Designing a nanobody against a SEA domain-containing protein

The target is a SEA domain-containing protein from Diploscapter pachys: MGVPIFAALTLTYIYHATLNLPDLPYSHDLRRAGSEEFRKTARSLSTAIYDLIGDLPGEHRIAVNEFRYHQVLGTLVYLDIYAEKHNHEVHQRLHEAVENGKIGNFTLSNEGFVFRVVRGSFHLILLSKHEVYRDFC

The starting nanobody, numbered sequentially along its chain, is: QVQLVESGGGLVQSGDSLRLSCTASGRDFSSMVMGWYRQAPGKRRELVADILLSGKGVYADSVKGRFTISRDNTKDTVYLQMNSLKPEDTAVYYCNADDLDYADNYWGKGTQVTVSS

This is the structural model for those sequences.
Amino acid sequence: MGVPIFAALTLTYIYHATLNLPDLPYSHDLRRAGSEEFRKTARSLSTAIYDLIGDLPGEHRIAVNEFRYHQVLGTLVYLDIYAEKHNHEVHQRLHEAVENGKIGNFTLSNEGFVFRVVRGSFHLILLSKHEVYRDFC
Amino acid sequence: QVQLVESGGGLVQSGDSLRLSCTASGRDFSSMVMGWYRQAPGKRRELVADILLSGKGVYADSVKGRFTISRDNTKDTVYLQMNSLKPEDTAVYYCNADDLDYADNYWGKGTQVTVSS
């Protein structure tokens, strides 16, 4: 019998990143976080980022926040990487992917790459990939 | 927040040159795509030029070869050099900042450029 389980995770770092995806067509549906197009694209990008940095120590979670259109650069994506520990390799690996011009199946351009680190206390509510009930005494 | 202050507009003759300046304050200028837009009376605001983070300029077809956009990140300032001005260039020129870090967009108050024949 499956029931929802919420796992609370406290992470102390956010990496704010802007990436330029010039070959990703922009659409009204891509802008809408509830759309199938947004969810599929965000999942594919999150997987590619996790493949790049997920072996670094500590827990990591990827949140794709928004796709926007820039009239010169094309599609931009704004995303956060939440982490338990700060690791300078997160920036280094993203920068290398931008210099190589791709991440997963996405083309990257260096004209729209921005990266910033924030320290704090960030609480995430996670669901497992299947629903599991969590009892409280 | 970002504030943008334009200067350098004025009244000139056809064929003259002008240089517009726009100084930004409040946030990291180096993460902004800066641009100049213009709006003539009764018309829509249109792109004149953008300057990317690398310093590469992108221009509207109507100004290519006559206008040059540049930036000085040490002064938080973008420039528009306007050569061979035509009466058709008469407009209010607006500075624009697209802050790629915070996903915010800002506009200046504009500066009037008038080109008489």

All structures and binding changes described here are computational predictions, not experimental observations.

The first mutant is V33I + D99S, and its predicted effect is strongly negative. In the starting design, V33 in CDR1 only grazes the target's H70 and L73, and D99 in CDR3 has no stable contact. The mutant cannot be placed on the target with confidence. Such sparse contacts do not explain the loss, and the starting design remains the current lead.

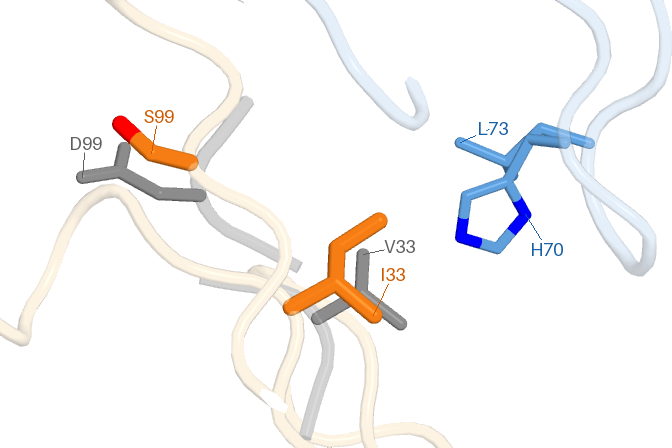
V33I + D99S near the target's H70 and L73, with old side chains in gray, new ones in orange and target residues in blue. Each close-up shows one of several predicted models, with close polar atoms joined by dashes; the discussion ignores those that don't recur across predictions.

For D50L + D101A, the predicted effect is positive. In CDR2, leucine rests against the target's V72 as the aspartate did, but a hydrocarbon is a more natural neighbor for valine. In CDR3, D101 lay against the target's V114 and R116, forming a salt bridge with the arginine; A101 instead makes backbone hydrogen bonds to H16 and R116. A design can thus give up a salt bridge and still improve, though either mutation could be responsible. Both are carried forward in the current lead.

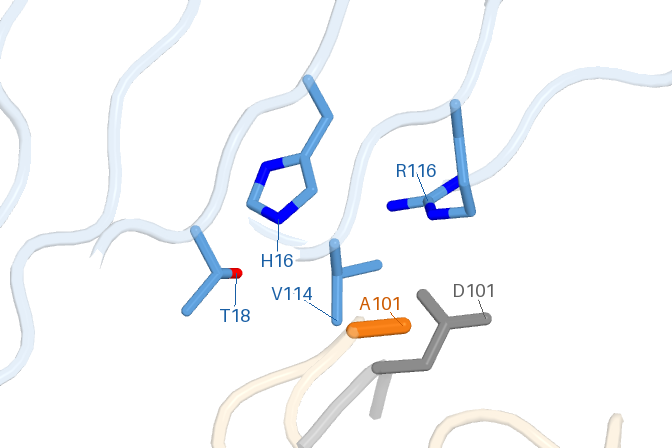
D101A with the target's H16, T18, V114 and R116.

S54R + D104S also has a positive predicted effect. S54 in CDR2 hydrogen-bonded to the target's E111. The longer arginine lies along N110 and E111 and makes a backbone hydrogen bond to E111, and its charge plausibly suits this acidic loop. Nearby, the binder's L52 gains contact with V72, and its L53 with E111. In CDR3, D104 only brushed the target's R68, and serine has no lasting contact. The pair joins the current lead.

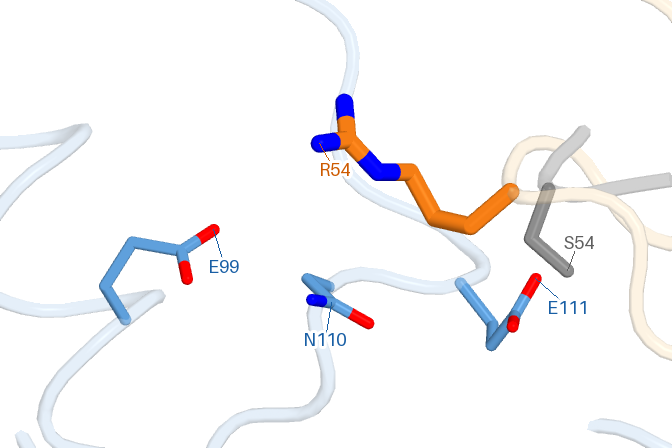
S54R with the target's E99, N110 and E111.

With D98N + A101Q, both in CDR3, the predicted effect is negative. D98 hydrogen-bonds to the target's H70, which the neutral asparagine hardly reaches. A101, only lightly in contact in the current lead, becomes a glutamine that presses on the target's V114 and R116. The added contact may not repay the lost hydrogen bond, or may itself be unfavorable. Neither mutation is kept.

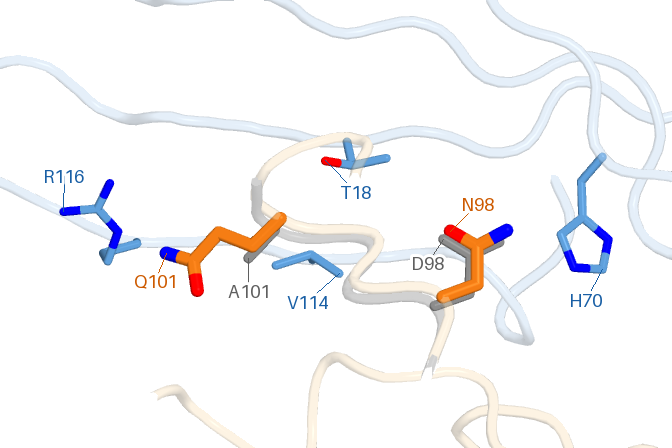
A101Q + D98N with the target's T18, H70, V114 and R116.

The predicted effect of S31D + L53V is large and negative. In CDR1, position 31 trades contact with the target's V114 for a salt bridge to R116. In CDR2, L53 lay on the target's E111 and G112 and hydrogen-bonded to E111 through the backbone, whereas the shorter valine scarcely meets E111. The binder's L52 also loses V72, and its R54 loses the bond to E111. A loosened CDR2 probably outweighs the new charge pair, and the current lead stands.

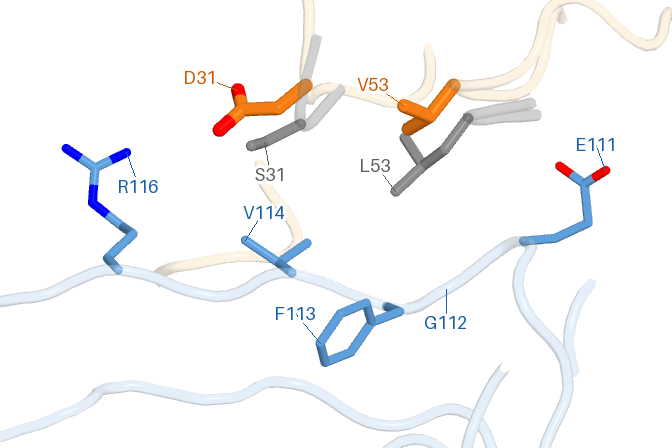
L53V + S31D with the target's E111, G112, F113, V114 and R116.

Next comes L50Y + K56D in CDR2, with a strongly negative predicted effect. Where leucine touched the target's V72, tyrosine spreads over H70, Q71 and V72 and hydrogen-bonds to Q71. The binder's D98 gains packing on H70, while its L52 loses V72. Replacing the lightly engaged K56 with aspartate puts a negative charge beside the target's E111. That repulsion is a likely cost, although the bulky tyrosine may contribute. The pair is dropped.

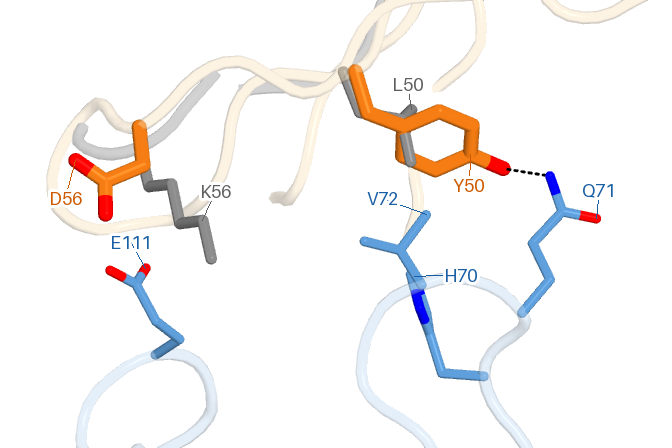
L50Y + K56D with the target's H70, Q71, V72 and E111.

R54S + D98Q likewise gives a large negative predicted effect and is set aside. Serine restores the original hydrogen bond to the target's E111 but gives up arginine's packing along the loop. Glutamine keeps a hydrogen bond to H70, without aspartate's charge. Elsewhere, the binder's S31, Y37 and L52 lose their contacts with V114, Q71 and V72, respectively. Hydrogen bonds at the mutated positions appear insufficient to preserve the wider fit.

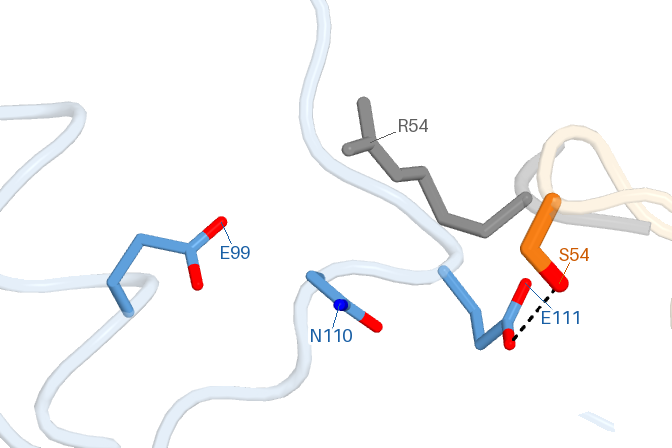
R54S with the target's E99, N110 and E111.

For S31W + D98S, the predicted effect is negative. Tryptophan extends position 31 from the target's V114 onto R116, but the short serine at 98 loses the hydrogen bond to H70. The binder's L100 gains contact with L73, while its L52 leaves V72. As with D98N, losing the bond to H70 accompanies a setback, though a second mutation again clouds the cause. The current lead is unchanged.

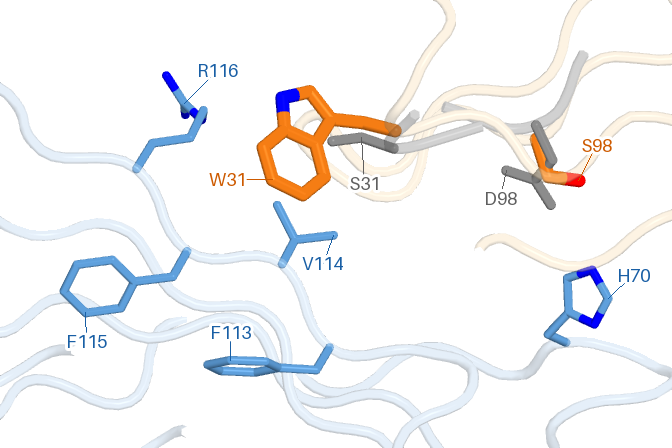
S31W + D98S with the target's H70, F113, V114, F115 and R116.

L52T + A101W has a strongly negative predicted effect. L52 in CDR2 spans the target's V72, L73 and E111; the smaller, polar threonine retains only E111, adding a hydrogen bond to it. W101 covers the target's H16, V114, R116 and V118. The binder's K56 settles against E111, but L53 and R54 lose their backbone bonds to it, and L53 its packing. Extra surface in CDR3 seems unable to offset a disturbed CDR2, and both mutations are discarded.

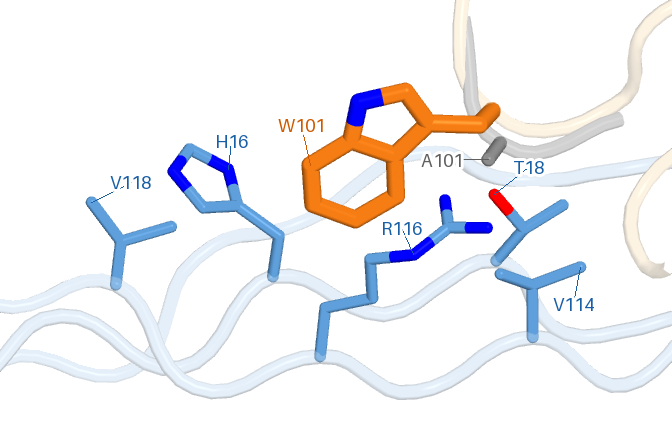
A101W with the target's H16, T18, V114, R116 and V118.

The mutant L53F + A103V comes out strongly negative in predicted effect. L53 fitted against the target's E111 and G112, and A103 in CDR3 against R68 and Y78. No reliable bound structure emerges, so the new contacts are unknown. A rigid ring may fit the loop poorly, or the branched valine may disturb CDR3. The current lead stays.

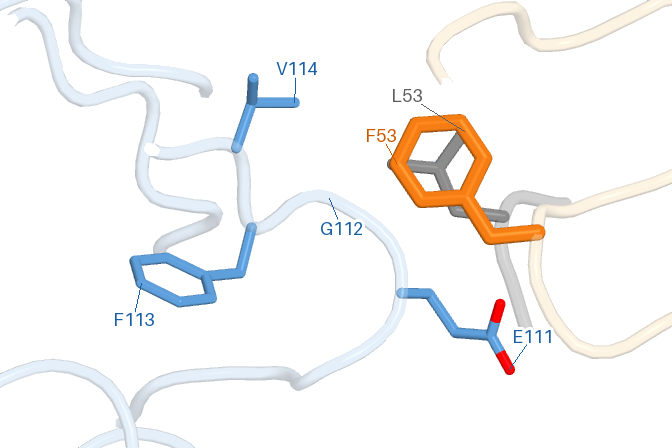
L53F with the target's E111, G112, F113 and V114.

With L100W + A103F, both in CDR3, the predicted effect is positive. L100 touched the target's G112 and made backbone hydrogen bonds to T18 and Y78. Tryptophan keeps the bond to T18 and lies across T18, L76, F113 and V114. Phenylalanine expands position 103 from the target's R68 and Y78 to include T18, E66, F67, L76 and V77. Broad, flat rings plausibly suit this face of strands by burying its nonpolar surface, though their separate contributions are unknown.

The rest of the interface adjusts. The binder's framework residue L47 gains the target's V72, and L50 gains H70 and L73, while L52 leaves V72 and L53 leaves E111. This mutant becomes the current lead.

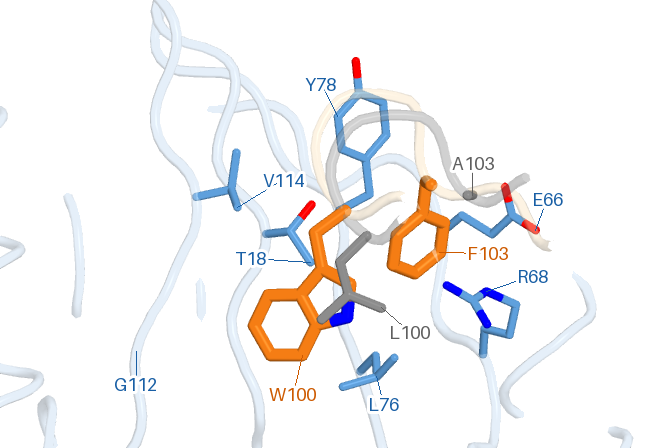
L100W + A103F with the target's T18, E66, R68, L76, Y78, G112 and V114.

D98Y + N105D, again in CDR3, has a large negative predicted effect. In the current lead, D98 now forms a salt bridge with the target's R68, which N105 only skims. Tyrosine cannot supply that charge, and an aspartate at 105 does not appear to substitute for it. The mutant has no dependable placement and is not kept.

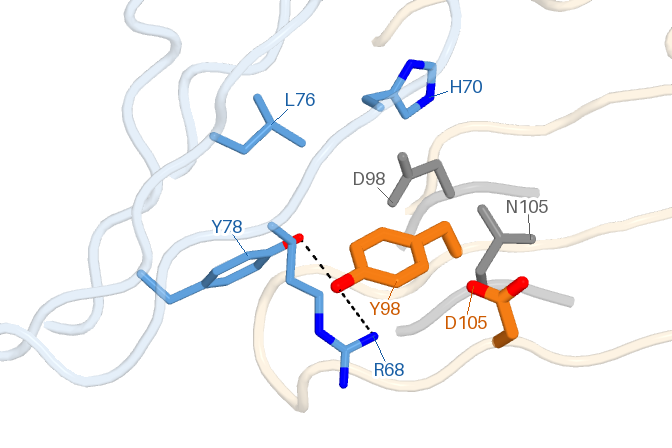
D98Y + N105D with the target's R68, H70, L76 and Y78.

For L50I + R54K, the predicted effect is strongly negative. L50 sits on the target's H70, V72 and L73. R54 now makes a salt bridge with the target's E99, hydrogen-bonds to the N110 backbone and lies over E111 and G112. Isoleucine branches closer to the backbone than leucine, and lysine lacks arginine's flat, multiply bonding tip. Either difference could explain why the binding geometry becomes uncertain, and neither mutation is retained.

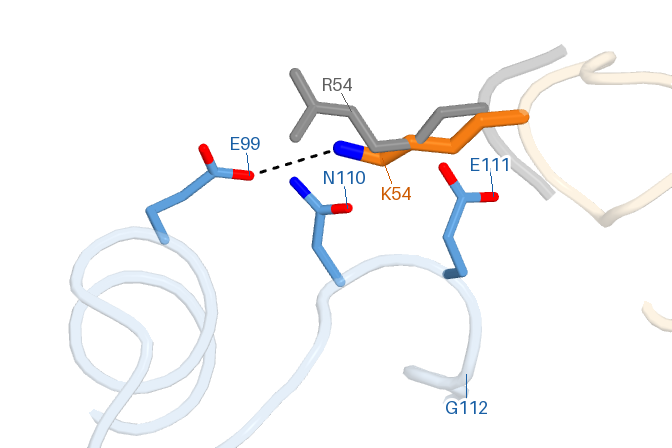
R54K with the target's E99, N110, E111 and G112.

R54S + D98N also yields a large negative predicted effect. These neutral side chains cannot form the salt bridges from the binder's R54 to the target's E99 and from its D98 to R68. Losing both anchors is a reasonable explanation for the lack of a convincing complex. The current lead holds.

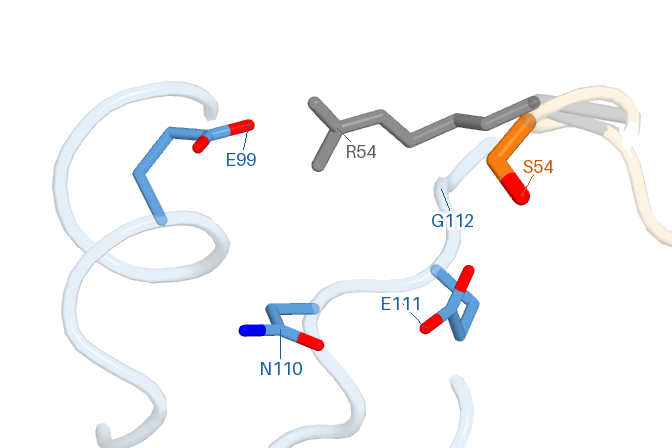
R54S, laid onto the earlier design's pose, with the target's E99, N110, E111 and G112.

The predicted effect of W100R + A101I is strongly negative, and the mutant cannot be positioned reliably. Arginine puts a charge where tryptophan covered the target's nonpolar L76, F113 and V114. Isoleucine adds bulk where A101 makes a backbone hydrogen bond to R116. Glutamine and tryptophan at 101 also appeared in losing mutants, suggesting that a small residue is preferable. The pair is dropped.

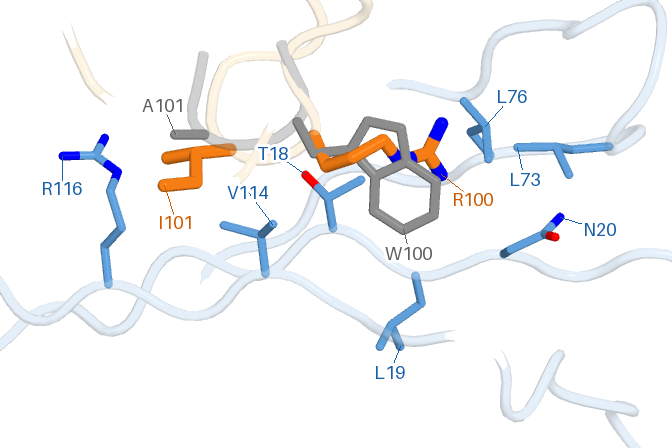
W100R + A101I, laid onto the earlier design's pose, with the target's T18, L19, N20, L73, L76, V114 and R116.

With R54E + K56Y, the predicted effect is large and negative. The current lead pairs R54 with the target's E99 and K56 with E111. The mutations remove both positive charges and bring an acid toward an already acidic patch. Repulsion and lost salt bridges probably explain why no trustworthy complex is found. Neither change is carried forward.

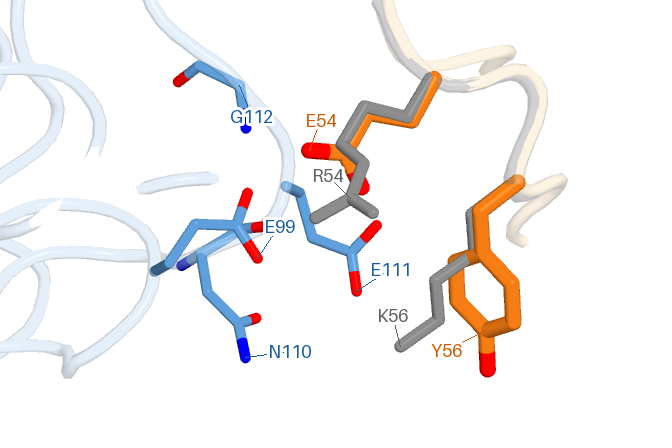
R54E + K56Y, laid onto the earlier design's pose, with the target's E99, N110, E111 and G112.

D98R + N105D gives a strongly negative predicted effect and is discarded. Reversing the charge at 98 would set an arginine against the target's R68, replacing attraction with repulsion. No placement is well supported. N105D was also present alongside D98Y, so it may share responsibility for both losses.

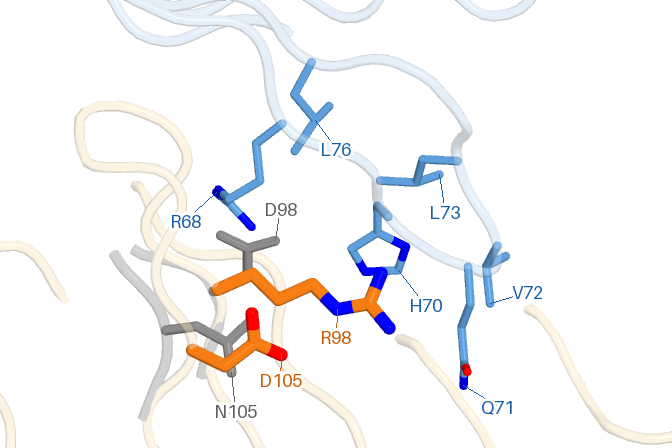
D98R + N105D, laid onto the earlier design's pose, with the target's R68, H70, Q71, V72, L73 and L76.

For L53I + R54K, the predicted effect is large and negative, again with no dependable bound structure. L53 rests on the target's G112 and F113, and isoleucine changes its shape while lysine alters the neighboring link to E99. Both mutants containing R54K fare badly, suggesting that charge alone is not enough, although each also changes a leucine. The current lead remains.

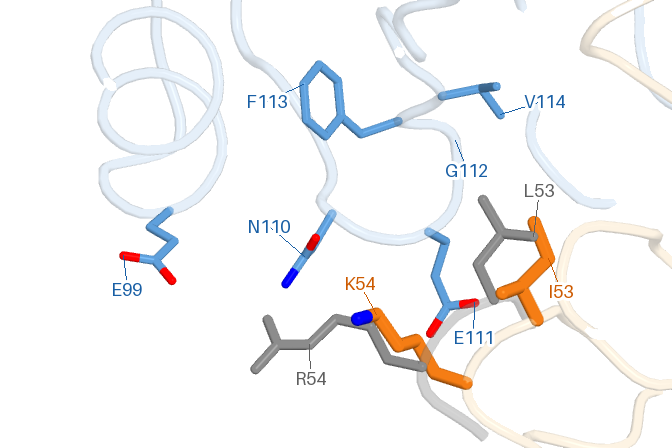
R54K + L53I with the target's E99, N110, E111, G112, F113 and V114.

The best design overall carries D50L + S54R + L100W + D101A + A103F + D104S. Its modelled interface is confident, and its predicted effect relative to the start is strongly positive. Its sequence is: QVQLVESGGGLVQSGDSLRLSCTASGRDFSSMVMGWYRQAPGKRRELVALILLRGKGVYADSVKGRFTISRDNTKDTVYLQMNSLKPEDTAVYYCNADDWAYFSNYWGKGTQVTVSS

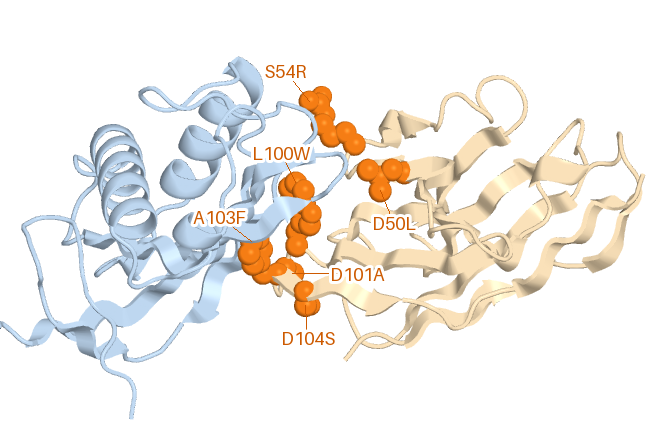
The final complex, with the target in pale blue, the binder in pale orange and side chains that differ from the start as orange spheres.

Because the mutations came in pairs, preferences at single positions are inferences. In CDR3, the predictions favor aromatic rings at 100 and 103 over the target's strands around T18, L76, Y78 and V114, a small residue at 101 beside R116, and aspartate at 98 facing R68. In CDR2, they favor leucines at 50 and 52 against the target's H70 to L73 stretch, leucine at 53 against G112 and F113, arginine at 54 reaching E99, and lysine at 56 beside E111. They argue against acids at 54 or 56, replacing D98, a charge at 100 and bulk at 101. Even conservative swaps of the CDR2 leucines or R54 are best avoided, since this target appears to want the right shape as well as the right charge.